The target is a KTSC domain-containing protein from Photobacterium.

Target sequence: MIDWVIVSSDLIKKIGHDVTNDCLYIDFSQRDEYEVYANVSLYAFYHFSLATSIDEYYQQVIRSSYSLKH

Starting nanobody, numbered sequentially along the chain: QVQLAETGGGLVQPGGARTLSCAASESIDRFLLLGWYRQAPGKPRELVAEIFRLGITNYGDSLKGRFTISRDNAANTVNLQMNNLAPEDTALYYCNAKNIENGLPQVYWGQGTQVTVSS

A model of the two together, with the target as the first chain:
Amino acid sequence: MIDWVIVSSDLIKKIGHDVTNDCLYIDFSQRDEYEVYANVSLYAFYHFSLATSIDEYYQQVIRSSYSLKH
Amino acid sequence: QVQLAETGGGLVQPGGARTLSCAASESIDRFLLLGWYRQAPGKPRELVAEIFRLGITNYGDSLKGRFTISRDNAANTVNLQMNNLAPEDTALYYCNAKNIENGLPQVYWGQGTQVTVSS
């Protein structure tokens, strides 16, 4: 089961975490398909969810620090 | 309804030390993330330190091990130990608490406590 958090962002609508597989899901405002990132811990997910700027965190941390599965 | 109250601010000599304390109106165990931020006049608010519920800590880039965040569950406070203070540390220091409920982030701020490091 994916735990979703609605975020305040122009780019991203919501982000989700699958605890079983440690996968991060990103649902974008302008795209139909999720991005899925591997090896994202629950604590990394919470840090992302609670970031001051979701867009900056995505672009500077998620994209550079984690491997896109999809 | 969540209230955060900072104490411990004031005037400090350069090289001095000070501990800030933040009391919460609810158990601090309810929050996923607790932290301290600061804002100097004319500058944006910046992260000083944060601590997750299970103890992982994170610090702002310019602090270089001079500051330590901790939780005191018995006193229900989150504390910031500041050492080797310099005039550039002069700022209004804010307590912050964050949680996620029903898929929605929630953010709470204290009113702030002033720390002034004399020249």
């Amino acid at each position: 089961m994916i735990d979703w958090v609605i975020v305040s962002s122009d780019l991203i609508k919501k982000i989700g975490h699958d605890v079983t597989n440690d996968c991060l899901y990103i649902d974008f405002s302008q795209r139909d398909e999720y991005e899925v990132y591997a090896n994202v811990s629950l604590y990394a997910f919470y840090h992302f969810s609670l970031a001051t700027s979701i867009d900056e965190y995505y672009q500077q941390v998620i994209r550079s620090s984690y491997s896109l599965k999809h | 309804q969540v209230q955060l109250a900072e104490t411990g601010g004031g005037l400090v000599q350069p090289g001095g030390a000070r501990t800030l304390s933040c009391a919460a109106s609810e158990s601090i165990d309810r929050f996923l993330l607790l932290g301290w931020y600061r804002q100097a006049p004319g500058k944006p608010r910046e992260l000083v330190a944060e601590i997750f519920r299970l103890g992982i800590t994170n610090y702002g880039d310019s602090l270089k091990g001079r500051f330590t965040i901790s939780r005191d569950n018995a006193a229900n406070t989150v504390n910031l130990q500041m050492n080797n203070l310099a005039p550039e540390d002069t700022a209004l220091y804010y307590c912050n608490a964050k949680n996620i409920e029903n898929g929605l982030p929630q953010v709470y701020w204290g009113q702030g406590t002033q720390v002034t490091v004399s020249s």

All structures and outcomes described here are computed predictions, and none has been tested by experiment.

## Candidate 1: L33E and F52V

Together, L33E and F52V are expected to hurt badly. In the starting nanobody, Leu33 of CDR1 rests against the target's Leu50, and Phe52 of CDR2 against its Tyr43 and His47. The candidate cannot be placed reliably on the target. A charge beside a leucine and the loss of an aromatic ring are both plausible causes.

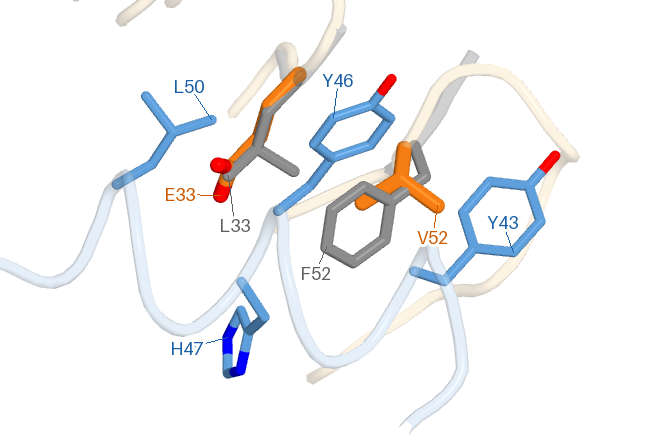
L33E and F52V laid onto the parent pose, with old side chains gray, new ones orange, and target Tyr43, Tyr46, His47 and Leu50 blue. Dashes in these pictures mark polar contacts in a single prediction; a bond that most other predictions lack is treated as absent in the text.

## Candidate 2: F52L and L54P

The CDR2 pair F52L and L54P comes out behind in the prediction. Leucine replaces the ring that meets target Tyr43 and His47, while proline replaces a residue with no lasting target contact. No dependable binding mode emerges. Proline may distort the loop, though its effect is not isolated.

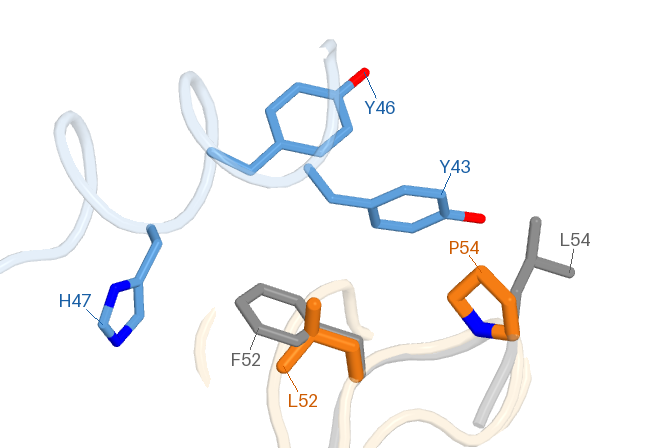
F52L and L54P laid onto the parent pose near target Tyr43, Tyr46 and His47.

## Candidate 3: E50V

On its own, E50V falls far behind in the prediction. The nanobody's Glu50, in CDR2, forms a hydrogen bond with target His47, which a valine side chain cannot do. With valine the placement becomes uncertain, suggesting that this histidine needs a polar partner.

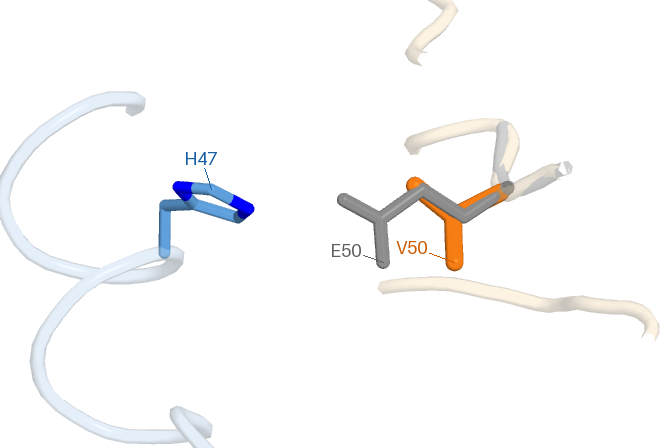
E50V laid onto the parent pose beside target His47.

## Candidate 4: L54I and I56R

Combining L54I with I56R is expected to hurt. In the parent's CDR2, Leu54 makes no steady contact, but Ile56 lies against target Tyr43. A long, charged arginine may suit that spot less well than a compact hydrocarbon, although the modelled complex is too uncertain to show its contacts.

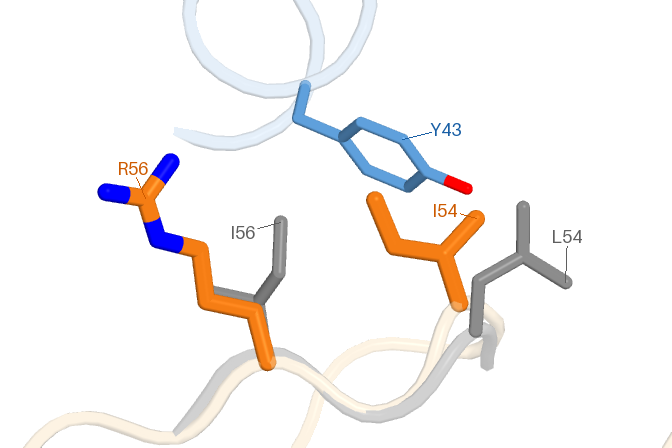
L54I and I56R overlaid on the parent pose near target Tyr43.

## Candidate 5: I56L and G103A

With I56L and G103A, the nanobody comes out behind in the prediction. The first mutation reshapes a side chain touching target Tyr43. The second adds a methyl group to a CDR3 glycine whose backbone hydrogen bonds to that of target Ile6. The candidate has no reliable pose, so the cause remains open, and the starting sequence is still the parent.

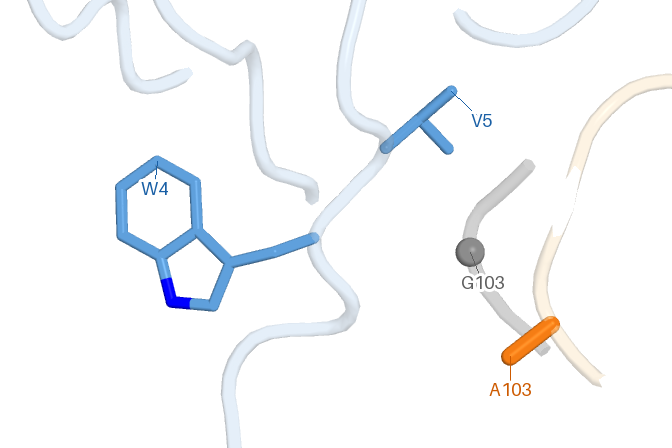
G103A overlaid on the parent pose near target Trp4 and Val5.

## Candidate 6: P105V

The CDR3 mutation P105V is expected to help, and it enters the parent sequence. Pro105 touches Val5 on a target strand, whereas Val105 lies against Leu50 on a target helix. The gain may come from added nonpolar cover for that leucine, or from freeing the backbone of proline's ring. It comes even though this model loses the hydrogen bond from nanobody Glu50 to target His47.

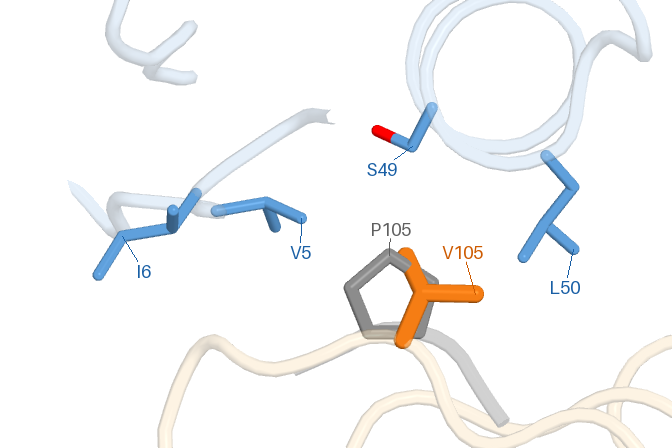
P105V with target Val5, Ile6, Ser49 and Leu50.

## Candidate 7: F52L and R53I

Paired with R53I, F52L comes out ahead in the prediction, and both are carried forward. The parent's Phe52 contacts target Tyr43, Tyr46 and His47, while Leu52 only grazes Tyr43. Neither arginine nor isoleucine at position 53 holds a steady contact, but nanobody Leu32 now reaches target Leu50. Contacts at the mutated sites do not explain the gain, and neither mutation can be credited alone.

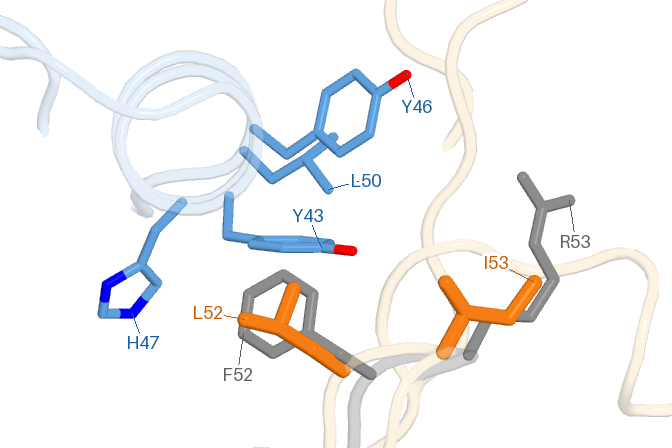
F52L and R53I with target Tyr43, Tyr46, His47 and Leu50.

## Candidate 8: L54N and N99T

L54N and N99T are together expected to help greatly, and both join the parent sequence. Nanobody Leu54 by now lies against target Tyr43, and Asn54 does the same. In CDR3, position 99 just brushes target Leu50 before and after. Nanobody Ile53 comes into contact with Tyr43 as Ile56 leaves it. Asparagine, which suits tight turns, may let CDR2 settle differently, but Thr99 could also contribute.

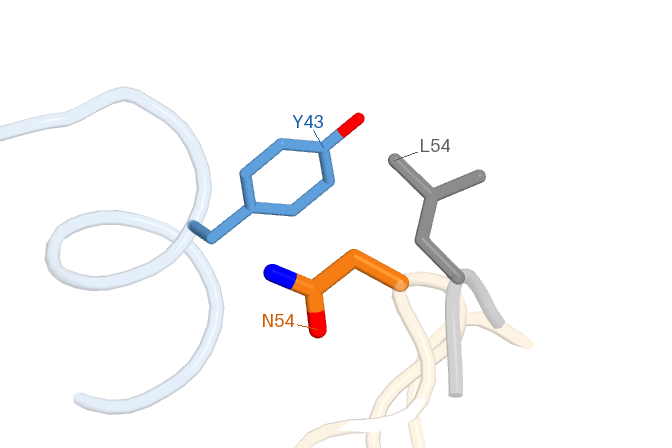
L54N beside target Tyr43.

## Candidate 9: V107I

V107I leaves the prediction about level and is not kept. Neither side chain at this CDR3 position makes lasting contact with the target, so an extra carbon probably has little to act on.

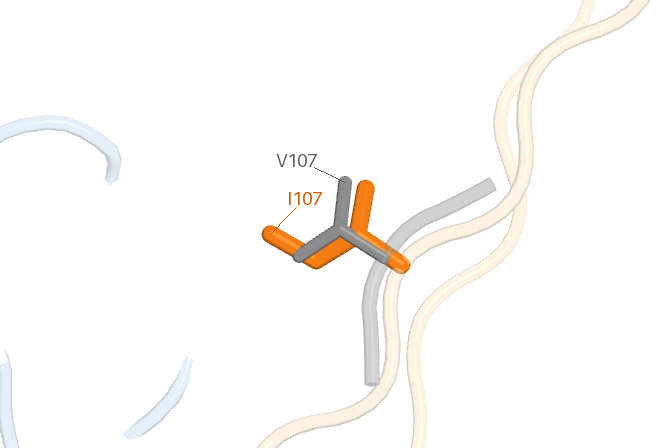
V107I, with no target residue near enough to be drawn.

## Candidate 10: L33V and E50K

The candidate carrying L33V and E50K lands far behind in the prediction. In the parent, Leu33 touches target Leu50, and Glu50 again hydrogen bonds to target His47. Valine shortens the first side chain, lysine reverses the charge of the second, and no trustworthy pose remains. The result agrees with a need for glutamate, though either mutation could be responsible.

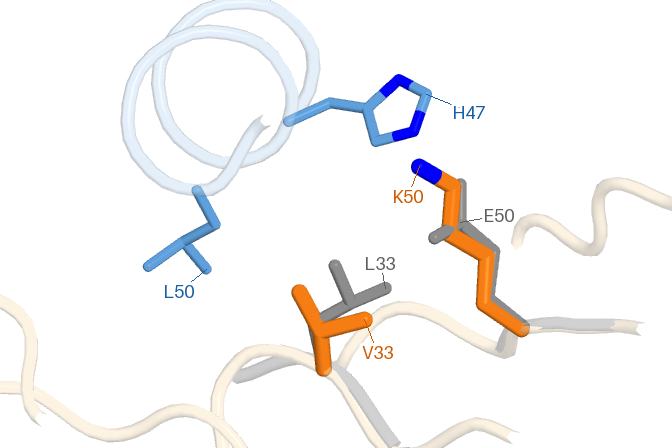
L33V and E50K laid onto the parent pose beside target His47 and Leu50.

## Candidate 11: I56T and K98R

I56T with K98R is expected to make little difference, and the parent sequence stands. Nanobody position 56 now lacks a steady contact, whether it holds isoleucine or threonine. In CDR3, Arg98 does what Lys98 does, lying against target Leu50 and hydrogen bonding to its backbone. Both residues offer a hydrocarbon stem ending in a hydrogen bond donor, which likely explains the tolerance.

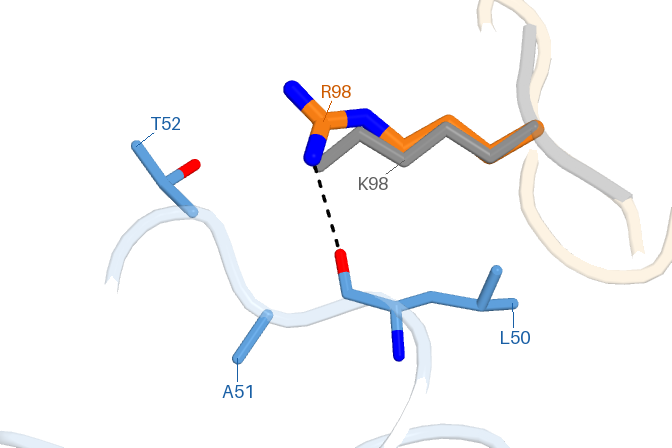
K98R with target Leu50, Ala51 and Thr52.

## Candidate 12: I100F and G103A

I100F and G103A, both in CDR3, come out behind in the prediction. Ile100 touches target Val5 and Leu50, and Phe100 extends this to Phe45, Tyr46 and Ser49. Ala103 keeps the backbone hydrogen bond to target Ile6, and nanobody Ile53 gains contact with target Tyr46. The broader contact does not explain the setback. The ring may crowd the site, or the loop may depend on glycine's flexibility.

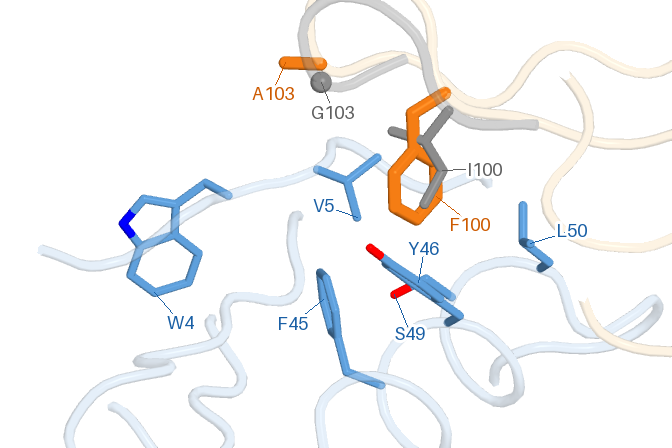
I100F and G103A with target Trp4, Val5, Phe45, Tyr46, Ser49 and Leu50.

## Candidate 13: L52N

The single mutation L52N is expected to hurt severely. The parent's Leu52 rests against target Tyr43, and Asn52 keeps that contact while adding a hydrogen bond to it. Elsewhere, however, nanobody Glu50 loses its bond to target His47, and Lys98 its bond to the backbone of target Leu50. The new polar interaction appears to come at the expense of a better overall fit.

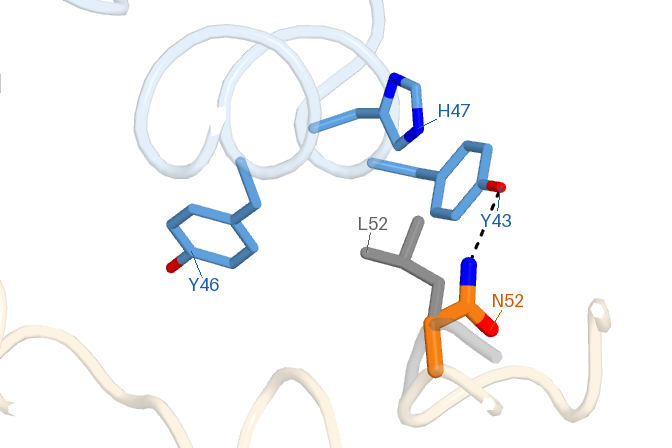
L52N with target Tyr43, Tyr46 and His47.

## Candidate 14: E50W and V105L

E50W and V105L put the nanobody far behind in the prediction. A bulky indole replaces the carboxylate that bonds to target His47, and a longer side chain replaces the valine against target Leu50. The new contacts cannot be assigned with confidence. Given E50V, losing glutamate is the likelier cause, but V105L is not tested separately.

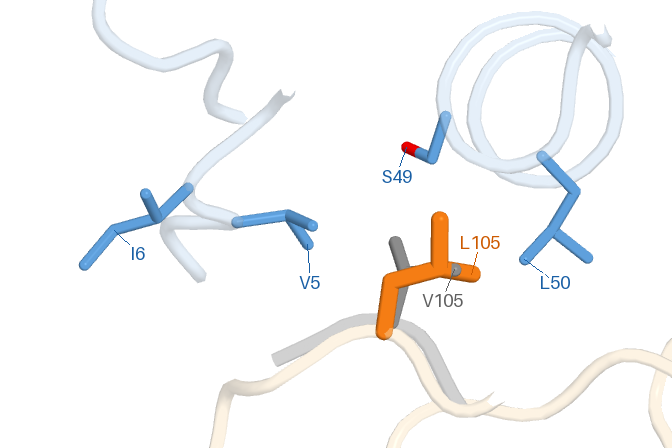
V105L overlaid on the parent pose near target Val5, Ile6, Ser49 and Leu50.

## Candidate 15: K98M and G103Y

Introducing K98M and G103Y is expected to hurt a great deal. Met98 touches target Tyr46 and Leu50 but lacks lysine's hydrogen bond to the Leu50 backbone. Tyr103 retains the backbone bond to target Ile6 and lies against Trp4 and Ile6.

The whole nanobody also shifts. Its Glu50 now touches and hydrogen bonds to target Tyr43, and its Leu52 meets target Leu42. Meanwhile its Leu32 and Leu33 leave target Leu50, and its Ile53 leaves Tyr43. The new contacts seem a poor exchange for the enclosure of Leu50.

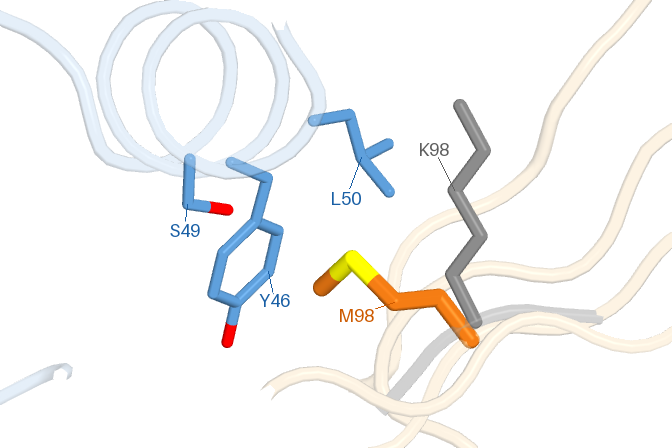
K98M near target Tyr46, Ser49 and Leu50, with the parent laid onto the candidate's pose.

## Candidate 16: N54I and G103Y

Alongside N54I, G103Y again comes out far behind in the prediction. Ile54 stays against target Tyr43, and Tyr103 adds packing to its backbone bond with target Ile6. Nanobody Ile100 gains target Tyr46, while Ile53 loses Tyr43. Asparagine and glycine both adopt backbone angles that are difficult for other residues, so either loop may be strained.

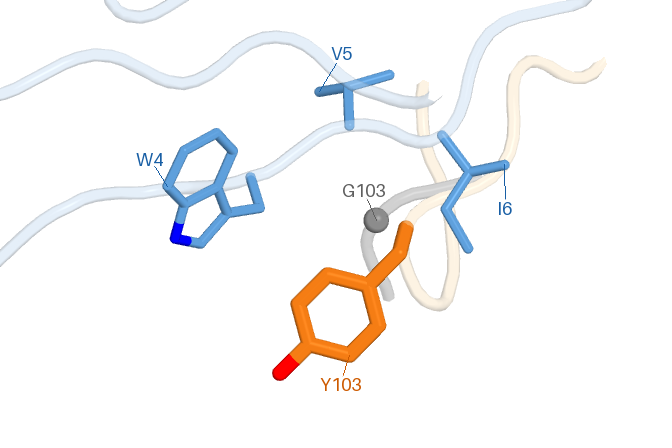
G103Y with target Trp4, Val5 and Ile6.

## Candidate 17: N54V and V105P

N54V with the reversion V105P is expected to hurt heavily. Val54 fails to hold asparagine's contact with target Tyr43, and Pro105 returns to target Val5 in place of Leu50. This fits the earlier advantage of valine over proline, although the loss cannot be divided between the mutations.

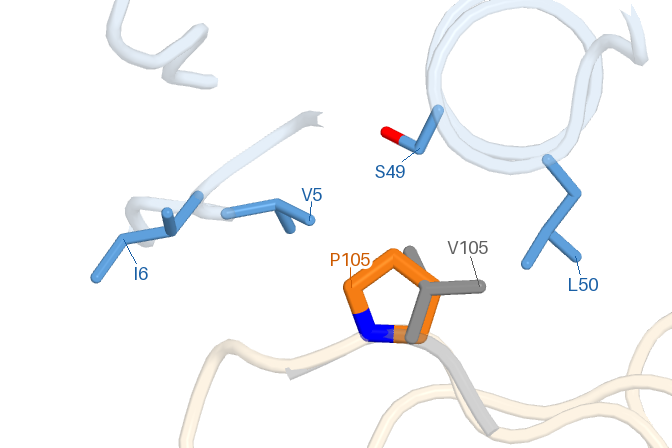
V105P with target Val5, Ile6, Ser49 and Leu50.

## Candidate 18: L104I

With L104I, the prediction is essentially unchanged, and the parent sequence is retained. Leucine and isoleucine at this CDR3 position both rest against target Ile6, suggesting that the contact is insensitive to where the side chain branches.

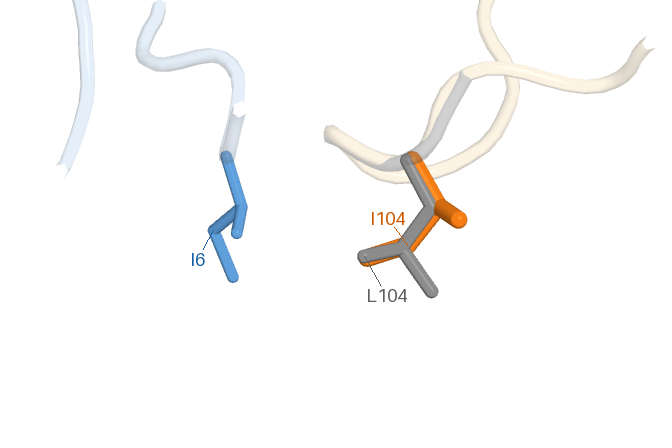
L104I beside target Ile6.

## What the predictions favor

The best design is candidate 8, which carries F52L, R53I, L54N, N99T and P105V. It comes out far ahead of the starting nanobody in the prediction, and its interface is modelled with confidence.

Final sequence: QVQLAETGGGLVQPGGARTLSCAASESIDRFLLLGWYRQAPGKPRELVAEILINGITNYGDSLKGRFTISRDNAANTVNLQMNNLAPEDTALYYCNAKTIENGLVQVYWGQGTQVTVSS

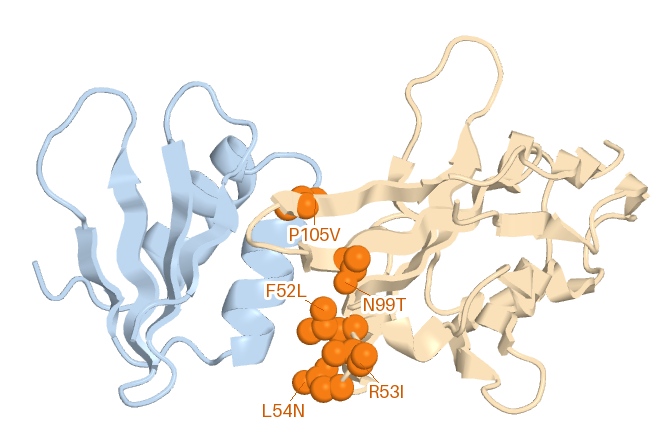
The final complex, with the target pale blue, the nanobody pale orange, and side chains that differ from the start as orange spheres.

The predictions favor a binder that surrounds the target's helical Leu50 with aliphatic side chains, here Leu32, Leu33, Ile100 and Val105. Of these, Leu32 also reaches target Tyr46, and Ile100 target Val5. Polar anchors accompany this patch: glutamate at binder position 50 for target His47, and a long donor at position 98, lysine or apparently arginine, for the backbone of target Leu50.

Target Tyr43 is best met by the binder's Leu52, Ile53 and Asn54, although each arrives in a paired mutation and its own share is uncertain. Along the target strand, Ile6 takes a backbone hydrogen bond from binder Gly103 and nonpolar contact from either leucine or isoleucine at position 104.

Single mutations argue against valine at binder position 50, asparagine at 52 and proline at 105. Paired mutations suggest, less directly, keeping Leu33, Asn54, Gly103 and the donor at 98, and avoiding phenylalanine at 100. Overall, the predictions favor preserving the aliphatic patch and its polar anchors over gaining extra contacts with bulkier side chains.